Designing an antibody against a Halobacteriales DUF7344 protein

A lone tyrosine on a strand marks this otherwise helix-and-loop site on a DUF7344 domain-containing protein from Halobacteriales.

Target sequence: MAVEHGEGLPGHVVDDLLASPRRRRLLGILRREDRPVCLTELATELAAAGPDGSTEAVSAAERRAVEARLREEDVPKLLATDVVAYDSTLDALSLSGSAAQVEPRLADEP

Starting antibody Fv: VH: QVQLVQSGAEVKKPGASVKVSCKASGYTFNHYLLHWVRQAPGQGLEWMGYIFQLLPLNKYNEKFKGKATMTSDTSASTAYMELSSLRSDDTAVYYCARMIHFLVPLDPYWGQGTTVTVSS VL: DIVMTQSPSTLSASVGDRVTITCKASQSIGNRLAWYQQKPGKAPKLLISDGSKLQSGVPSRFSGSGSGTEFTLTISSLQPDDFATYFCQQGKGFQLTFGQGTKLEIK

Here is the predicted structure of the unmutated complex.
Amino acid sequence: MAVEHGEGLPGHVVDDLLASPRRRRLLGILRREDRPVCLTELATELAAAGPDGSTEAVSAAERRAVEARLREEDVPKLLATDVVAYDSTLDALSLSGSAAQVEPRLADEP
Amino acid sequence: QVQLVQSGAEVKKPGASVKVSCKASGYTFNHYLLHWVRQAPGQGLEWMGYIFQLLPLNKYNEKFKGKATMTSDTSASTAYMELSSLRSDDTAVYYCARMIHFLVPLDPYWGQGTTVTVSS
Amino acid sequence: DIVMTQSPSTLSASVGDRVTITCKASQSIGNRLAWYQQKPGKAPKLLISDGSKLQSGVPSRFSGSGSGTEFTLTISSLQPDDFATYFCQQGKGFQLTFGQGTKLEIK
Repeated sequence: MAVEHGEGLPGHVVDDLLASPRRRRLLGILRREDRPVCLTELATELAAAGPDGSTEAVSAAERRAVEARLREEDVPKLLATDVVAYDSTLDALSLSGSAAQVEPRLADEP
Repeated sequence: QVQLVQSGAEVKKPGASVKVSCKASGYTFNHYLLHWVRQAPGQGLEWMGYIFQLLPLNKYNEKFKGKATMTSDTSASTAYMELSSLRSDDTAVYYCARMIHFLVPLDPYWGQGTTVTVSS
Repeated sequence: DIVMTQSPSTLSASVGDRVTITCKASQSIGNRLAWYQQKPGKAPKLLISDGSKLQSGVPSRFSGSGSGTEFTLTISSLQPDDFATYFCQQGKGFQLTFGQGTKLEIK
């Protein structure tokens, strides 16, 4: 099979995690911030249009819709693979042990 | 109503294999991790691994690699665990479970357990 | 791997007593700890999640506290139905780790 990175994630799993533009951008935000980022803040930034989108134009309904999608679809995948860790006190995500397998491929994003 | 219904008790001789089933209903099977946990007589609970079909990814406790094989039939909402080369210390109750997801609220549901007895 | 160490292994107590069971993690797990009750021949029943969140239908005499590496389950006034085995559980990366259990017996 394809070469796996040293933390044990199968290649098809890494491909699935990175197939979503939303997940790639989420991981990019966590990499940039290099600290726990709460899900409300992540959802607001992800709901903003384009790479330079303004967060002040994001409605509460838009943020809640993105946040629901994160909690239902994206976060389970990222947690199950240990690419992110969750702090329930802060309701926040940070990069975790398996992030090293995905970070090099984020550098290839436009 | 969420239900996990497991196959019946098995009595096996050393060296044989057994396949335990866990049929799920009342929720979207692919969206939740389904764990396998064993409990030897008089002992605590021991995590064996999980099936997560959304990726998909199966994860095994290192102790059970080569002993246990976890599979599923998504169309039948059924998970399977096969134990090979059975030994007497494989005697245990084996549970499937949709356990608490610390981030997403879930009703914790356990199957009723399947007793596997390995005796010569 | 995270090791969960639960104490005591066995606890003898009388109806009406206050009892405390402790679970220690080998590294910080935040508040991501659950407590289960198990009676003979039955699957475990969730009592407390997130260290202290009491589950629906669980009597208020049960409480959980702690965060980081040390967690405590307390039963404030023991009832006959409470004699059972209790387990803590954590699930970093959904790789579950259970404490070895505490058997609560009638004195």

Antibody residues carry HC (heavy chain) or LC (light chain), unprefixed residues are the target's, and numbering is sequential along each chain. All structures and effects on binding are a prediction model's presumably sensible guesses, not measurements.

1. Q: What does HC L55E + LC N31Q do to the starting design?

A: It is predicted to destabilize the complex severely. HC L55 in CDR-H2 lies against V13, D16, L17 and K77, while LC N31 in CDR-L1 hydrogen-bonds to S88. The variant has no reliable placement. Glutamate may suit neither the hydrophobic neighbours nor acidic D16, though either change could be responsible.

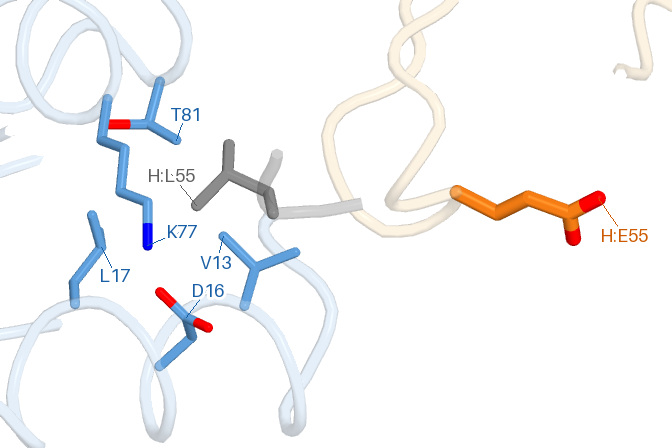
HC L55E overlaid on the earlier pose, with the old side chain gray, the new orange, and target V13, D16, L17, K77 and T81 blue. Dashes in these pictures mark polar contacts in a single prediction; the text goes by what most predictions agree on, which may be fewer bonds.

2. Q: How does HC Y50M + HC L54Q + LC F94Y fare?

A: It underperforms the start in silico, with uncertain docking. Originally, HC Y50 hydrogen-bonds to the A80 backbone, HC L54 rests on K77, and LC F94 covers L79 and A80. Losing the HC Y50 hydroxyl or making the other contacts more polar could each hurt.

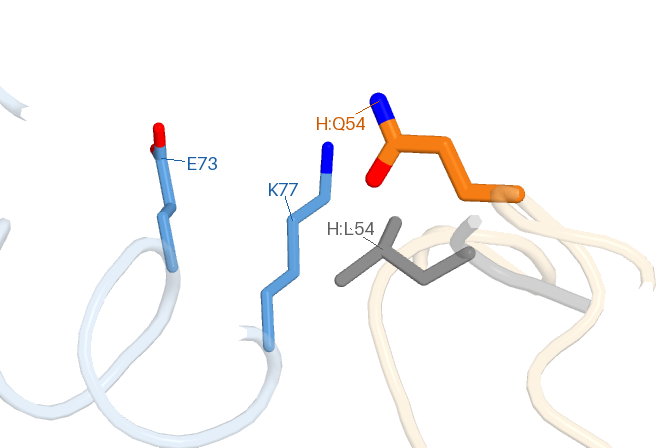
HC L54Q beside E73 and K77.

3. Q: What about HC V104E in CDR-H3?

A: Binding is predicted to be greatly impaired. The valine only grazes R71, so a salt bridge might seem available, yet no credible complex emerges. That faint contact does not explain the loss.

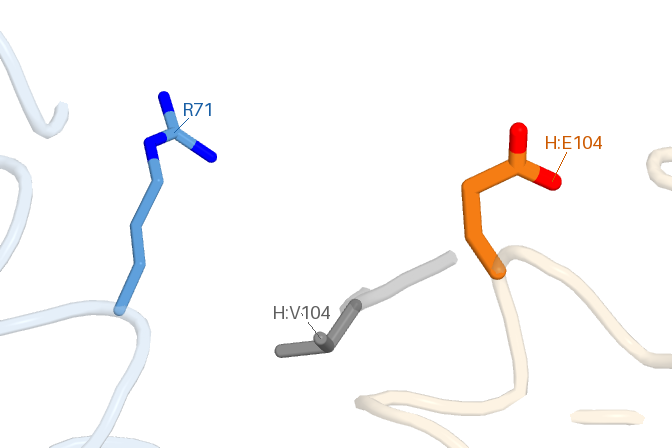
HC V104E near R71, overlaid on the earlier pose.

4. Q: What follows from HC L57Y in CDR-H2?

A: It is predicted to stabilize the complex and becomes the current lead. Leucine touches P10 and V13; tyrosine keeps both and adds L9, A80 and T81 as the antibody shifts. The larger ring seems to bridge two stretches of the target.

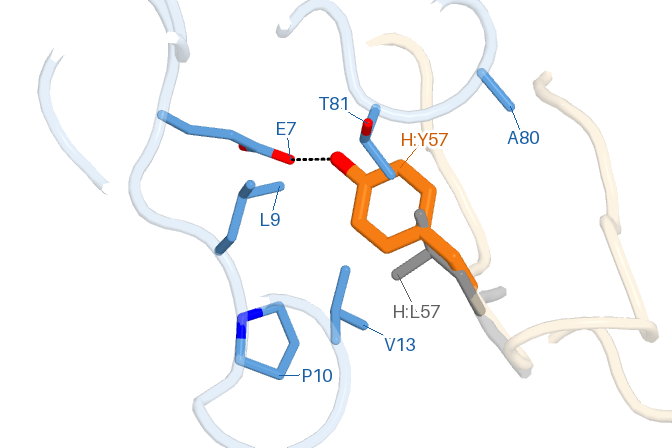
HC L57Y among E7, L9, P10, V13, A80 and T81.

5. Q: How does HC L55I + HC Y57M compare?

A: It underperforms the current lead in silico. HC I55 keeps K77 but trades D16 for V13, while HC M57 holds A80 and T81 but releases L9, P10 and V13. The antibody moves, breaking hydrogen bonds from HC Y50 to A80 and from the HC P56 backbone to H12. Shape apparently matters beyond hydrophobicity.

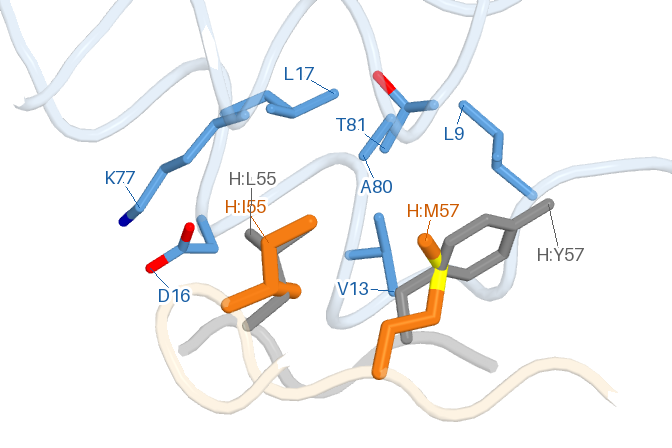
HC L55I + HC Y57M with L9, V13, D16, L17, K77, A80 and T81.

6. Q: What does LC R32I in CDR-L1 do?

A: Predicted binding is essentially unchanged, and the change is not kept. Both side chains rest against S88, suggesting that this contact needs no charge.

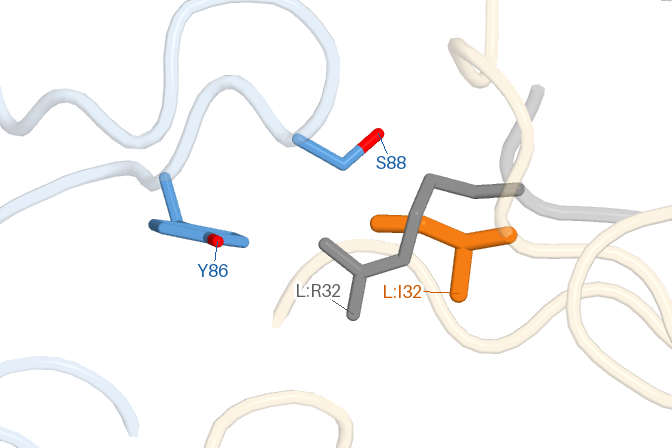
LC R32I beside Y86 and S88.

7. Q: What comes of HC H31K + HC P56S?

A: The pair is predicted to improve binding and is carried forward. In CDR-H1, lysine brushes E72 where histidine had no consistent partner. HC S56 retains the backbone hydrogen bond to H12. HC L55 gains its own backbone bond to H12 and contact with L17, although HC Y57 leaves A80. Removing proline may let the loop settle, but neither change is tested alone.

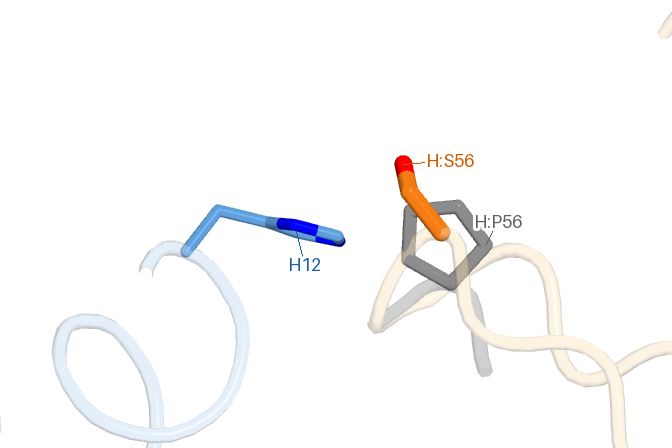
HC P56S beside H12.

8. Q: And HC Y57E + HC F102I?

A: This design underperforms badly in silico and finds no dependable pose. HC Y57 had covered L9, P10, V13 and T81, whereas HC F102 only skimmed Y86. Placing a charge on that largely nonpolar patch is the likelier cause.

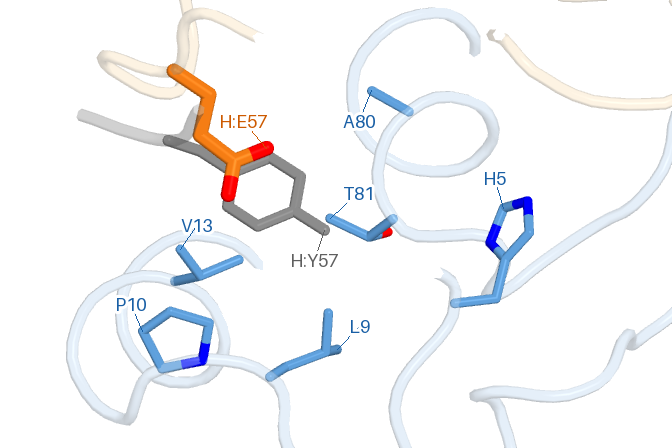
HC Y57E with H5, L9, P10, V13, A80 and T81.

9. Q: What happens with HC L33N in CDR-H1?

A: It is predicted to destabilize the complex sharply, leaving its geometry unresolved. The leucine hardly reaches A80, so direct contacts explain little; it may instead support the neighbouring loops.

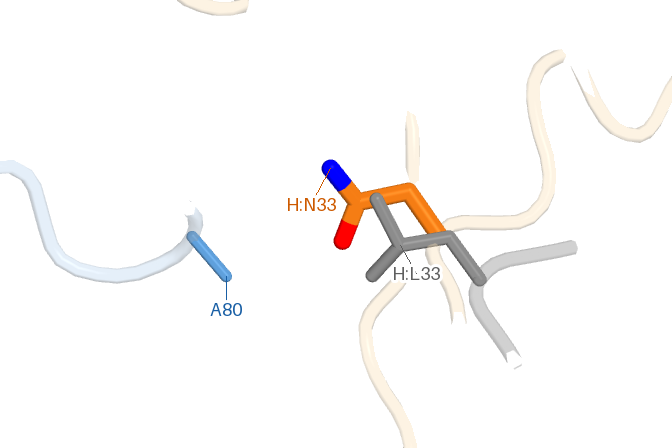
HC L33N near A80.

10. Q: Where does HC Y50E + HC K59L + HC L103Y land?

A: Far below the current lead in silico, without a trustworthy pose. In the lead, HC Y50 bonds to A80, HC K59 has no regular partner, and HC L103 nestles against V75, L79 and Y86. A lost hydrogen bond, added negative charge or crowding by tyrosine could all contribute.

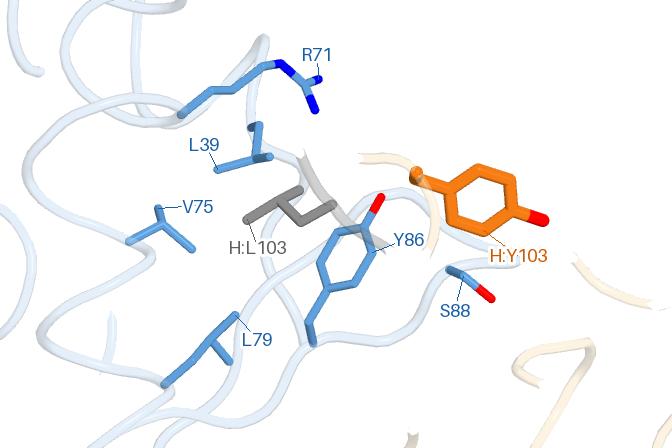
HC L103Y overlaid on the earlier pose, with L39, R71, V75, L79, Y86 and S88.

11. Q: How does HC L54A + HC L103I + LC R32Q perform?

A: It outperforms the current lead in silico and replaces it. HC A54 loosens the contact with K77, HC I103 adds R71 to V75, L79 and Y86, and LC Q32 reaches Y86 as well as S88. LC N31 also gains a backbone hydrogen bond to S88, and LC F94 meets P76. The fit around Y86 looks closer, though no single change can claim the gain.

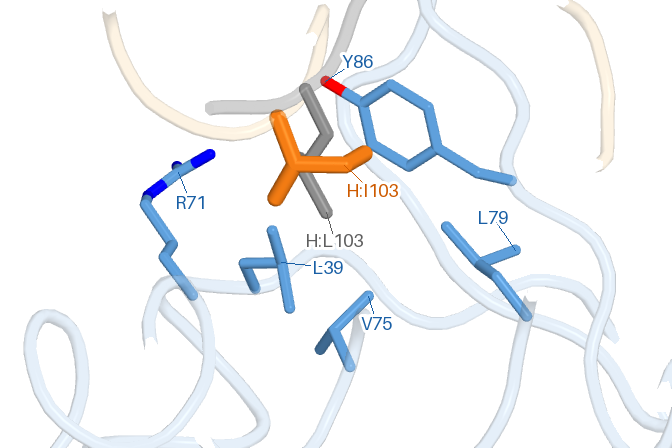
HC L103I among L39, R71, V75, L79 and Y86.

12. Q: What is the effect of HC N58T + LC G30R + LC G91A?

A: It is predicted to impair binding. The arginine leans on S88 and T89, which glycine merely brushed, but the LC N31 backbone bond to S88 disappears. The other two positions make no lasting target contact before or after.

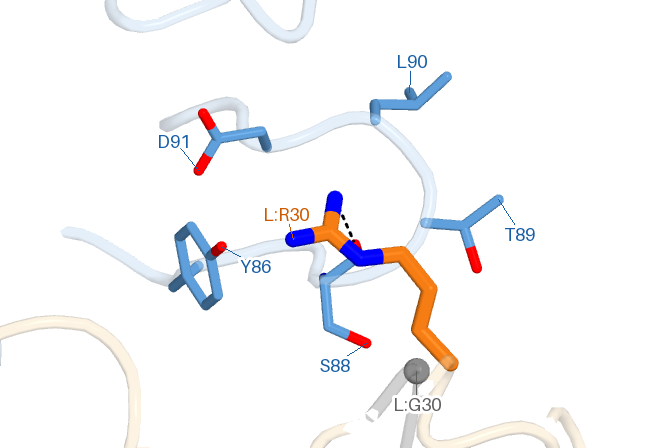
LC G30R with Y86, S88, T89, L90 and D91, the old binder overlaid on the new pose.

13. Q: What does LC G30R do alone?

A: It also underperforms in silico. Arginine now forms a salt bridge with D87, yet the same backbone bond to S88 is lost. Glycine probably permits a CDR-L1 shape worth more than the charge pair.

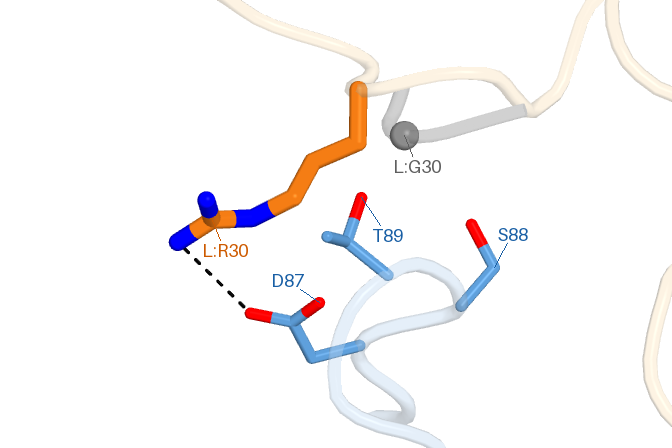
LC G30R beside D87, S88 and T89.

14. Q: How about HC F102P in CDR-H3?

A: It roughly ties in silico, so the current lead stays. Proline meets Y86 where phenylalanine had no stable contact, while LC F94 loses P76, perhaps an even trade.

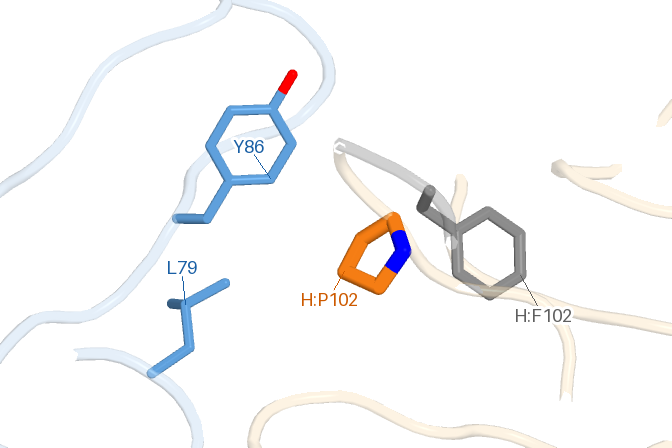
HC F102P near L79 and Y86.

15. Q: What results from HC M99T + HC H101T + LC G30R?

A: The trio is predicted to destabilize the complex. HC position 99 stays uninvolved, and HC T101 only skims R71 and P76, where histidine sat against P76. Arginine again pairs with D87 while the LC N31 backbone bond vanishes. Packing of HC Y50 on A80 and HC I103 on R71 also goes, so several losses may add up.

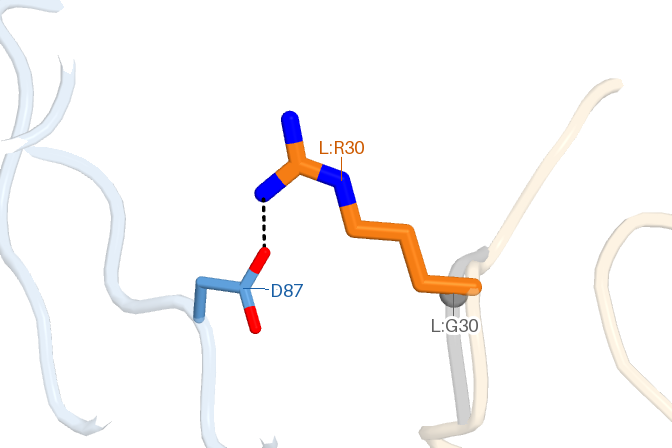
LC G30R with D87, the old binder overlaid on the new pose.

16. Q: How does HC A54N + HC Y57D + HC I103M fare?

A: It is predicted to impair binding heavily, with no convincing arrangement. HC A54 had little contact, but the other changes disturb the ring over L9, P10, V13 and T81 and the branched side chain against V75 and L79. As in design 8, an acid at HC position 57 is a plausible but unisolated cause.

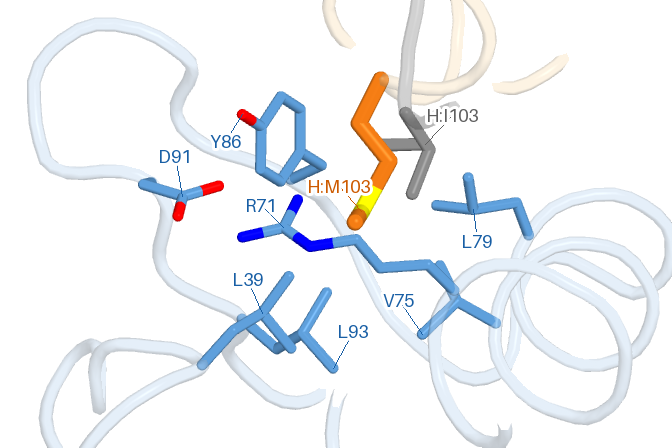
HC I103M with L39, R71, V75, L79, Y86, D91 and L93.

17. Q: What does HC L55D + LC N31Y + LC Q32A bring?

A: It underperforms by a wide margin in silico and cannot be placed reliably. Aspartate replaces a leucine lying against D16, L17 and K77, possibly inviting repulsion from D16. The LC changes remove the amides that bond to S88 and touch Y86, so the blame may be shared.

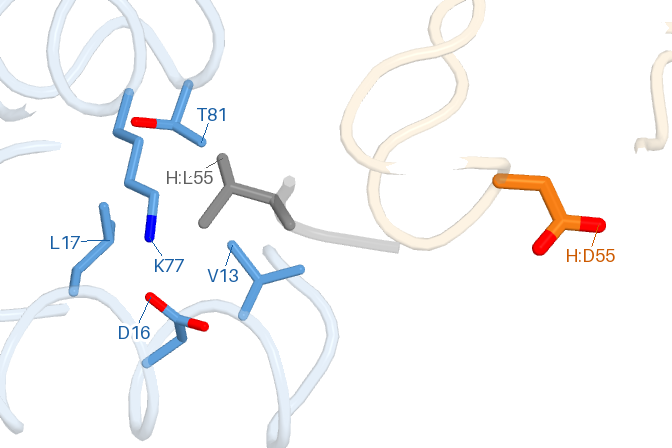
HC L55D overlaid on the earlier pose, with V13, D16, L17, K77 and T81.

The best overall is design 11, which far outperforms the start in silico and has a confidently modelled interface. It carries HC H31K + HC L54A + HC P56S + HC L57Y + HC L103I + LC R32Q.

Final sequence: VH: QVQLVQSGAEVKKPGASVKVSCKASGYTFNKYLLHWVRQAPGQGLEWMGYIFQALSYNKYNEKFKGKATMTSDTSASTAYMELSSLRSDDTAVYYCARMIHFIVPLDPYWGQGTTVTVSS VL: DIVMTQSPSTLSASVGDRVTITCKASQSIGNQLAWYQQKPGKAPKLLISDGSKLQSGVPSRFSGSGSGTEFTLTISSLQPDDFATYFCQQGKGFQLTFGQGTKLEIK

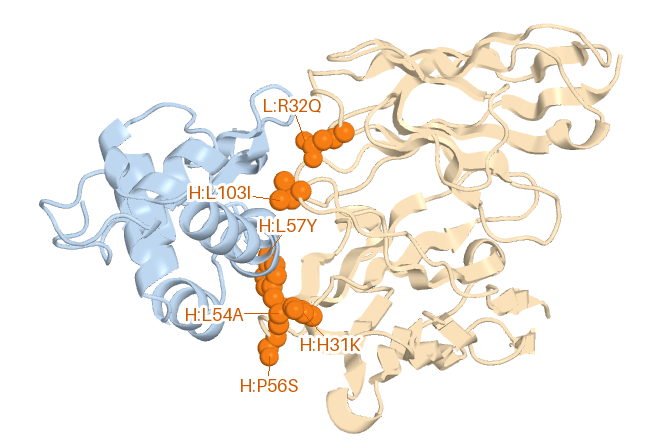
The final complex, target pale blue and antibody pale orange, with side chains that differ from the start as orange spheres.

What does this target want? In CDR-H2, the predictions favor an aromatic HC Y57 over L9, P10, V13 and T81, a leucine at HC position 55, and backbone hydrogen bonds to H12. The rings of HC Y50, HC F52 and LC F94 surround A80, and a branched hydrophobic HC I103 fits against V75, L79 and Y86. At the edges, the amides LC N31 and LC Q32 engage S88, while HC K59 and HC K65 form salt bridges with E7, which also lies near the like-charged HC E62.

The predictions also favor keeping HC L33, HC V104 and LC G30, where single polar or charged replacements lose ground. They argue against acids at HC positions 50, 55 and 57, though only from combined changes, and against buying a salt bridge at the cost of a backbone hydrogen bond.